Designing a nanobody against ribonuclease VapC

The target is ribonuclease VapC from Opitutae, or possibly one domain of it. The binder is a nanobody, and both chains are numbered sequentially, without antibody numbering conventions.

Target: MKYLLDTHAAVWALEESPHLSPRVRDLILDRSPADFVIADVTILEVACLIRSSRLPRKEDPVARLEKLCALFLPVRITTQIAWRAASLDWAHRDPADRLICATALEHDLILVTRARKITEWGAVPVFIVFYVKKFSLCFASH

Starting nanobody: QVQLVESGGGLVQAGGSLRLSCAASGSISSALQAGWYRQAPGKQRELVAAINDEGEIEYADSVKGRFTLSRDNAKNTVYLQMNSLKPEDTAVYYCNVIREAAYWGQGTQVTVSS

Modelled complex:
């Protein structure tokens, strides 16, 4: 285990989103899928995205969540992770972000994210995922 | 496995410039990302700038337009050009490289006097 995907990065990899550059997508999916994990709370966040129609509902939602967990091993929220998440010296209050960052810290994982609140905070080693500018321009001009 | 050595820190007057260098003992051409963090006394470490292997760069809002990050794979070196320095830029600056793990330098002190 080397990398922890935040919820957006996990969804982008699962859905083969154009938001990920081909280089980053290949790294996550083809080269070392066993090296990329998710936090338990990411399962809930993806479930919420499915329920709110932010993701397509072409198949059974539980089966989609099982595919996510087969692709990326979920790391359990332990008592140590929960205490760390509650104790972070960070003004950002989102419980999911705090749990994801605490999971990365407890397991010495590099967090894969584009969330500026996390990247600017600097307490967690991050691999920053960027917008693919070409796709953003195409979608915006349509 | 990768050792990082920072240089170029020092004392400079407000409005001045410094160029930080980070030399890697191993190849950085396989690195996913390289960049700089800083930590001022009594504060948490914060991101300054990071560049990935596709040349995409993230800057902290506080340094955007004043600092320029660059990477020279042939020299295994990452540079931070710091212009228009302010007293609030005073910190220890750490080089960071992301490969199979996160690698850190020992830090170099930057002090900006008013």
């Amino acid at each position: 285990m080397k990398y922890l995907l935040d919820t957006h990065a996990a969804v982008w990899a699962l859905e083969e989103s154009p938001h990920l550059s081909p280089r980053v997508r290949d790294l996550i999916l083809d080269r070392s899928p066993a090296d990329f994990v998710i936090a338990d709370v990411t399962i809930l966040e993806v479930a919420c995205l499915i329920r709110s129609s932010r993701l397509p509902r072409k198949e059974d939602p539980v089966a989609r969540l099982e595919k996510l967990c087969a692709l990326f091993l979920p790391v359990r929220i332990t008592t140590q992770i929960a205490w760390r998440a509650a104790s972070l010296d960070w003004a950002h209050r989102d419980p999911a972000d705090r749990l994801i960052c605490a999971t990365a810290l407890e397991h010495d994982l590099i967090l894969v994210t584009r969330a500026r609140k996390i990247t600017e905070w600097g307490a967690v080693p991050v691999f920053i995922v960027f917008y693919v500018k070409k796709f953003s321009l195409c979608f915006a001009s349509h | 496995q990768v050792q990082l050595v920072e240089s170029g820190g020092g004392l400079v007057q407000a409005g001045g410039s410094l160029r930080l260098s980070c030399a890697a003992s191993g190849s950085i051409s396989s690195a996913l990302q390289a960049g700089w963090y800083r930590q001022a006394p009594g504060k948490q470490r914060e991101l300054v700038a990071a560049i990935n292997d596709e040349g995409e760069i993230e800057y902290a809002d506080s340094v955007k337009g004043r600092f320029t990050l660059s990477r020279d794979n042939a020299k295994n070196t990452v540079y931070l050009q710091m212009n228009s320095l302010k007293p609030e830029d005073t910190a220890v600056y750490y080089c960071n490289v992301i490969r199979e793990a996160a690698y850190w330098g020992q830090g170099t002190q930057v002090t900006v006097s008013s």

The site combines target strands (Tyr3, Ile110, Val126 to Ile128), helices (Arg23, Leu27, Arg116, Thr119) and loops (Gly122, Pro125, Phe130). Every structure and every statement about binding here comes from computation, not experiment. Each step substitutes nanobody residues in the best design so far.

Step 1. Problem: What follows from changing isoleucine 57 to threonine in CDR2?

Solution: Predicted affinity rises, and Thr57 is kept. Both side chains only graze target Phe130, and binder Asp53 stops packing against target Arg23, so the contacts do not explain the gain.

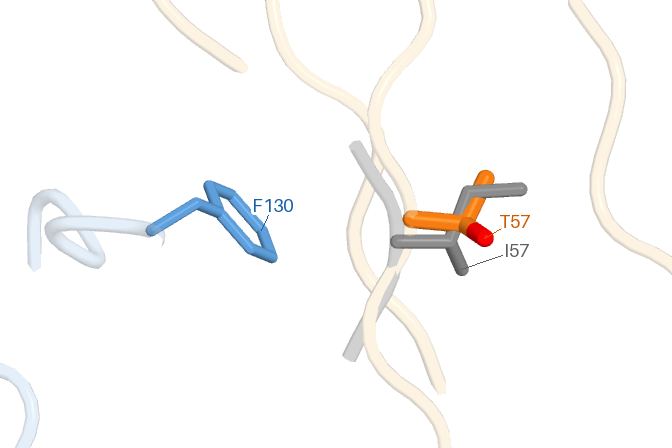
Isoleucine 57 to threonine near target Phe130, with the old side chain gray, the new one orange and target residues blue. Each close-up shows one of several predicted models, with close polar atoms joined by dashes; the description keeps to bonds found in a majority of the models.

Step 2. Problem: How does alanine 50 to asparagine in CDR2 fare?

Solution: It is expected to hurt badly and is dropped. Ala50 lies just within reach of target Ile128, and the variant has no reliable docked position. A larger, polar group may not fit beside this hydrophobic residue.

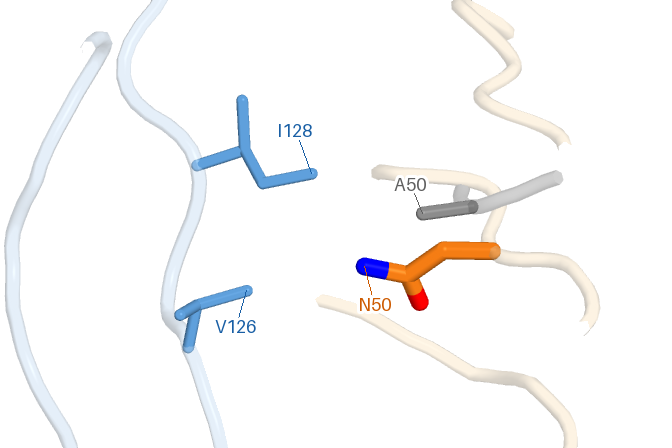
Alanine 50 to asparagine, with target Val126 and Ile128.

Step 3. Problem: What does glutamate 100 to glycine in CDR3 do?

Solution: Predicted affinity holds about level, so Glu100 stays. The glutamate has no lasting target contact. Glycine makes a backbone hydrogen bond to target Tyr3, but this brings no clear net gain.

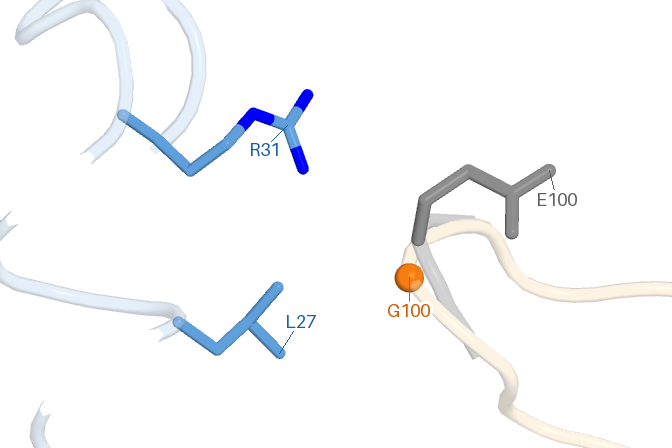
Glutamate 100 to glycine, with the old binder laid onto the new pose, near target Leu27 and Arg31.

Step 4. Problem: What happens with leucine 32 to phenylalanine in CDR1, plus glutamate 100 to glycine and alanine 101 to glutamate in CDR3?

Solution: The set is expected to help, and all three carry forward. Leu32 packs only against target Phe127, whereas the broader Phe32 ring also reaches Arg23, Val24 and Leu27. Unlike the uninvolved alanine, Glu101 forms salt bridges with target Lys2 and Arg31. Gly100 again bonds to Tyr3, while binder Gln33 loses its packing on Phe127. Added packing and charge pairing are plausible causes, but this step cannot divide the credit.

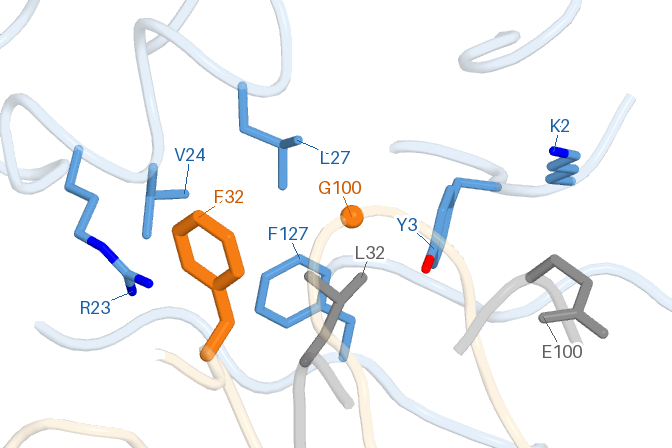
Leucine 32 to phenylalanine and glutamate 100 to glycine, with target Lys2, Tyr3, Arg23, Val24, Leu27 and Phe127.

Step 5. Problem: What is the effect of aspartate 53 to isoleucine in CDR2?

Solution: Predicted affinity falls, and Asp53 stays. Its salt bridge with target Arg23 gives way to a glancing contact, and binder Ser30 loses its backbone hydrogen bond to that arginine. A hydrocarbon side chain apparently cannot replace the charge pair.

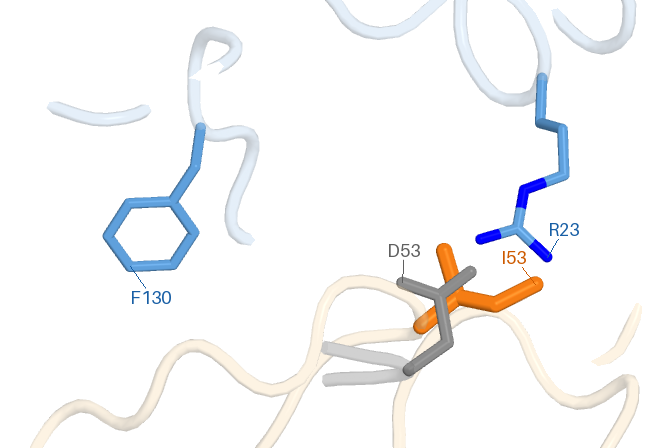
Aspartate 53 to isoleucine, with target Arg23 and Phe130.

Step 6. Problem: How does the design respond to phenylalanine 32 to glycine?

Solution: This substitution is expected to hurt and is discarded. Without the ring, position 32 leaves target Val24 and Leu27 and only brushes Arg23 and Phe127. Binder Gln33 and Gln44 gain packing elsewhere, seemingly too little to compensate.

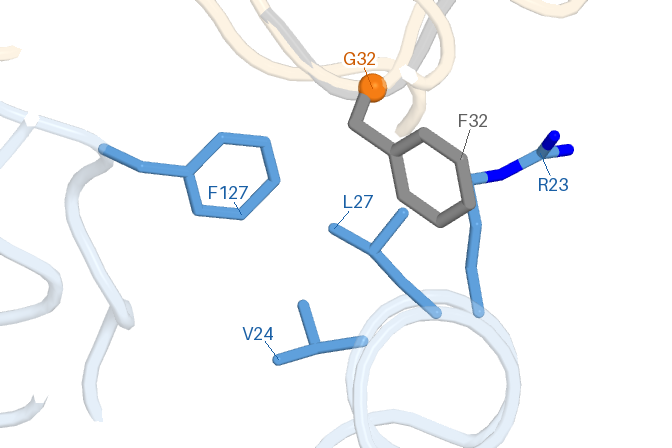
Phenylalanine 32 to glycine, with target Arg23, Val24, Leu27 and Phe127.

Step 7. Problem: What comes of glutamate 101 to tyrosine?

Solution: Predicted affinity falls sharply, so Glu101 remains. Tyrosine still packs against target Lys2, but the salt bridges to Lys2 and Arg31 vanish. This suggests that charge matters here more than packing alone.

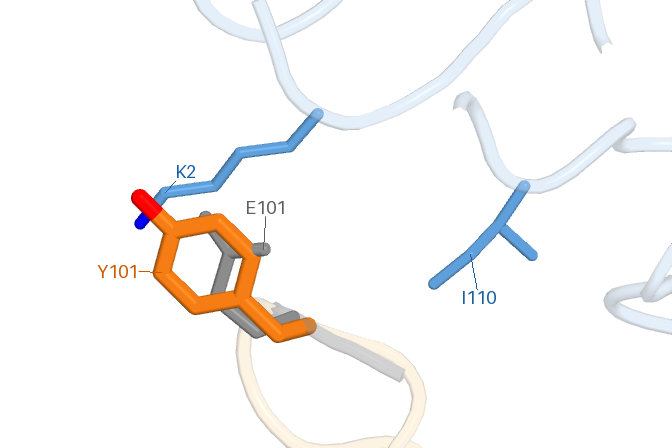
Glutamate 101 to tyrosine, with the old binder laid onto the new pose, near target Lys2 and Ile110.

Step 8. Problem: What results from glutamate 56 to threonine and glutamate 58 to asparagine in CDR2, with isoleucine 98 to valine in CDR3?

Solution: Together they are expected to hurt greatly, and none is kept. Beforehand, Glu56 rests on target Phe130 and Ile98 on Tyr3 and Phe127. Glu58 pairs with Arg116, hydrogen-bonds to Thr119 and packs against Ile128. The variant cannot be placed with confidence. Shortening three contacting side chains may remove too much, though no single one can be blamed.

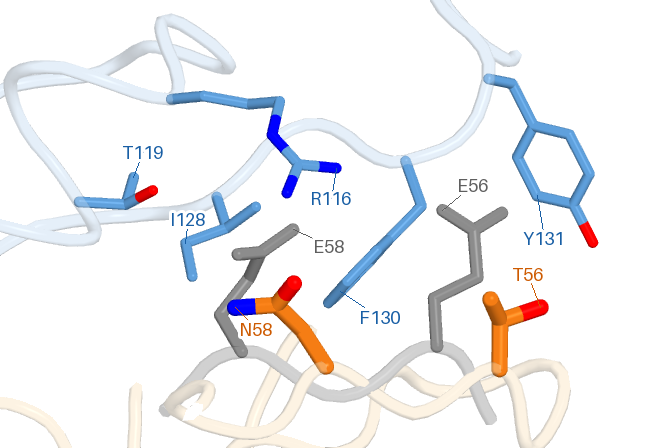
Glutamate 58 to asparagine and glutamate 56 to threonine, with target Arg116, Thr119, Ile128, Phe130 and Tyr131.

Step 9. Problem: How do phenylalanine 32 to leucine, glutamate 58 to aspartate and glutamate 101 to arginine work together?

Solution: Predicted affinity falls steeply, and the set is dropped. Leu32 keeps target Leu27 and Phe127 but misses Arg23 and Val24. Asp58 retains the Arg116 salt bridge without the Thr119 bond. Arg101 loses both salt bridges and only skims Ile110, as might be expected of a positive charge near Lys2 and Arg31. Any of these losses could contribute.

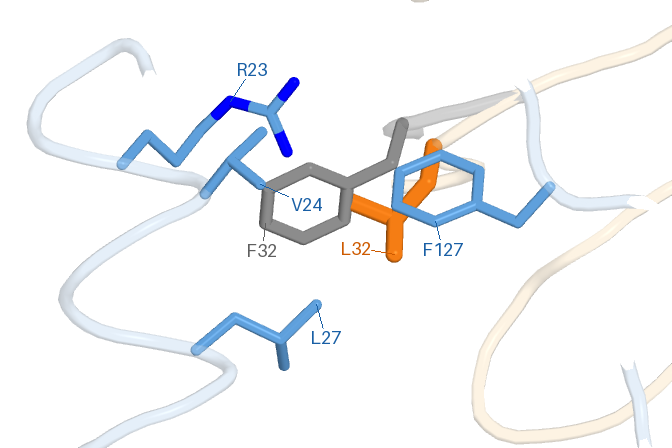
Phenylalanine 32 to leucine, with target Arg23, Val24, Leu27 and Phe127.

Step 10. Problem: What does alanine 31 to glycine in CDR1 change?

Solution: It is expected to hurt, so Ala31 stays. The alanine makes only slight contact with target Arg23, and glycine has no steady contact. The larger changes are next door: binder Ser30 loses its bond to Arg23, and Phe32 slips off Arg23 and Leu27. Glycine's flexibility may loosen the loop that positions them.

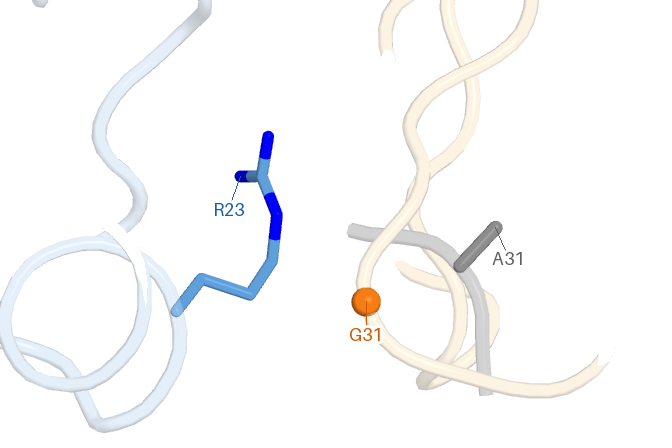
Alanine 31 to glycine, with target Arg23.

Step 11. Problem: How does phenylalanine 32 to isoleucine compare?

Solution: Predicted affinity falls a long way, and Phe32 is retained. Isoleucine reaches target Leu27 and Phe127 but not Arg23 or Val24, so hydrophobicity alone seems insufficient. The contacts do not explain why it fares worse than glycine.

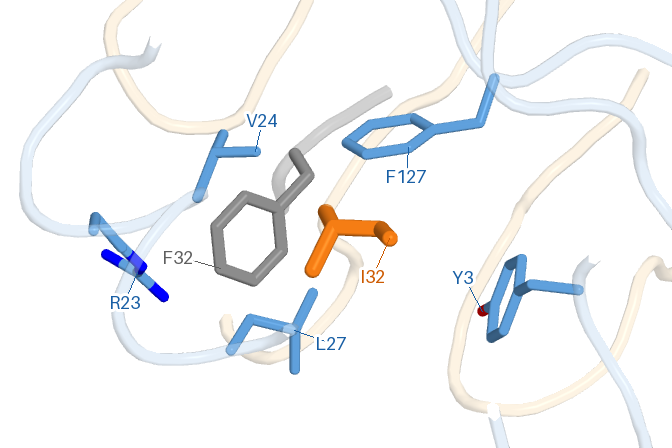
Phenylalanine 32 to isoleucine, with target Tyr3, Arg23, Val24, Leu27 and Phe127.

Step 12. Problem: What happens with phenylalanine 32 to tryptophan, glutamate 58 to aspartate and, also in CDR2, tyrosine 59 to lysine?

Solution: The combination is expected to hurt severely and is set aside. Trp32 keeps target Leu27 and Phe127 but trades Arg23 and Val24 for Tyr3 and Arg31. Asp58 loses the salt bridge and hydrogen bond, barely reaching Arg116. Lys59 brings a like charge near that arginine, where tyrosine has no stable contact. Binder Ser30 also loses its Arg23 bond. The cost cannot be assigned to one substitution.

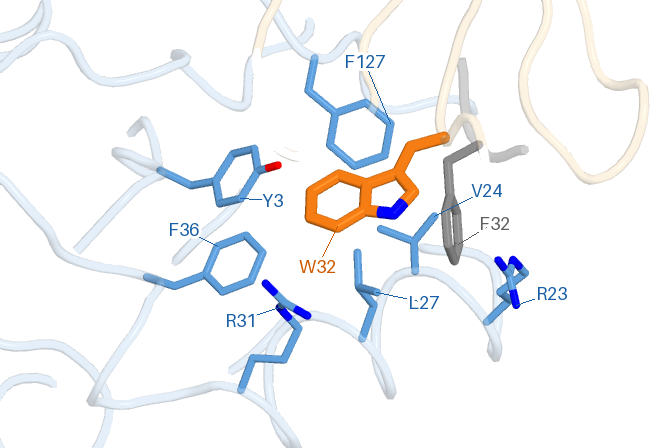
Phenylalanine 32 to tryptophan, with target Tyr3, Arg23, Val24, Leu27, Arg31, Phe36 and Phe127.

Step 13. Problem: What follows from alanine 50 to glutamate and glutamate 54 to leucine in CDR2, with glutamate 101 to tryptophan?

Solution: Predicted affinity falls drastically, and all three are discarded. No dependable pose emerges. Glu54 has no steady contact to lose, but the set enlarges position 50 beside target Ile128 and removes the charge that pairs with Lys2 and Arg31. Steps 2 and 7 make both suspects.

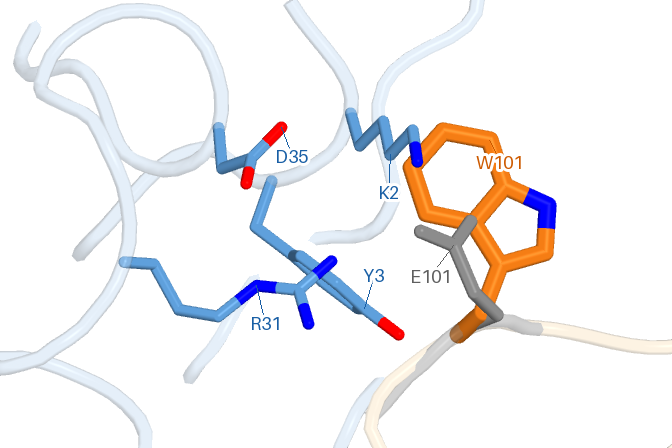
Glutamate 101 to tryptophan, with the variant laid onto the earlier design's pose, near target Lys2, Tyr3, Arg31 and Asp35.

Step 14. Problem: How do glutamate 54 to isoleucine, glutamate 58 to glycine and glycine 100 to asparagine fare?

Solution: They are expected to hurt and are not kept. Position 54 stays out of steady contact. Gly58 gives up target Arg116, Thr119 and Ile128, merely grazing Phe130, and the backbone bond at position 100 moves from Tyr3 to Arg31. Losing the Glu58 side chain is a plausible cause, though it is not isolated.

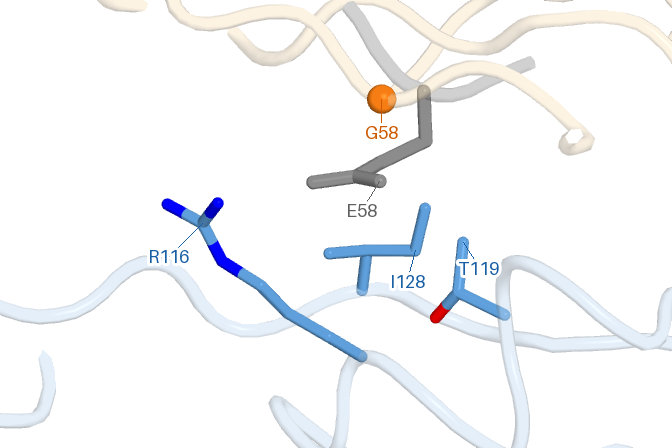
Glutamate 58 to glycine, with target Arg116, Thr119 and Ile128.

Step 15. Problem: What is the effect of glutamate 56 to glutamine?

Solution: Predicted affinity rises, and Gln56 joins the best design so far. It preserves the packing on target Phe130 and adds a hydrogen bond to the Tyr131 backbone. The neutral amide is similar in size to the carboxylate but can donate a hydrogen bond, which may explain the gain.

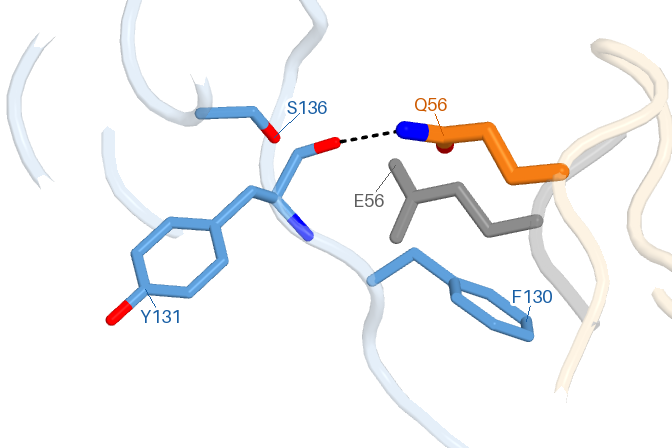
Glutamate 56 to glutamine, with target Phe130, Tyr131 and Ser136.

Step 16. Problem: With Gln56 in place, what does glutamate 101 to tyrosine do?

Solution: It is expected to hurt, though less than in step 7, and Glu101 stays. Packing on target Lys2 survives, but the salt bridge does not. Here the glutamate pairs only with Lys2, which may account for the smaller loss.

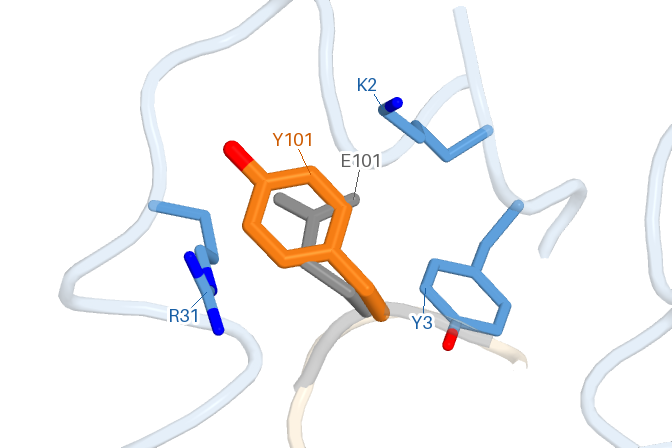
Glutamate 101 to tyrosine, with target Lys2, Tyr3 and Arg31.

The best design overall comes from step 15 and carries the new residues Phe32, Gln56, Thr57, Gly100 and Glu101. Its predicted binding is far better than the starting nanobody's, with moderate confidence in the modelled interface.

Final nanobody: QVQLVESGGGLVQAGGSLRLSCAASGSISSAFQAGWYRQAPGKQRELVAAINDEGQTEYADSVKGRFTLSRDNAKNTVYLQMNSLKPEDTAVYYCNVIRGEAYWGQGTQVTVSS

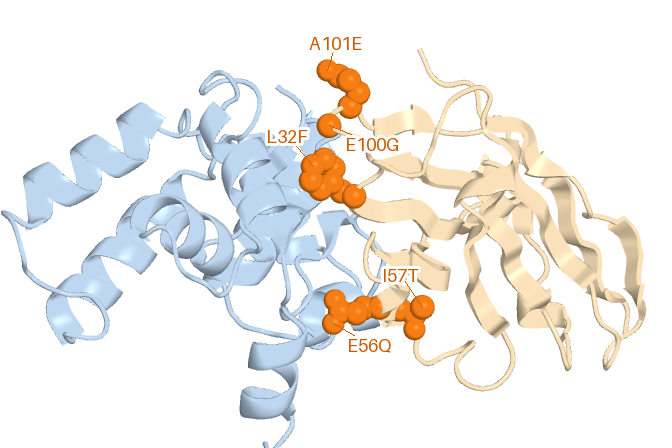
The final complex, with the target pale blue, the binder pale orange and side chains that differ from the start as orange spheres.

For this target, the predictions favor phenylalanine at binder position 32, spanning target Arg23, Val24, Leu27 and Phe127, with alanine at 31 beside it. They favor acids facing the target's basic residues: Asp53 for Arg23, Glu101 for Lys2 and, on evidence from combined substitutions only, Glu58 for Arg116. Binder position 56 suits a glutamine that lies on target Phe130 and bonds to the Tyr131 backbone, while threonine is preferred at 57 for unclear reasons. Binder Gln33 and Tyr37 hydrogen-bond to the target's strand backbone, and Ile98 packs against Tyr3 and Phe127, though none is tested alone. The predictions argue against larger polar residues at binder position 50, glycine at 31, a smaller side chain at 32, and removing the negative charge at 53 or 101.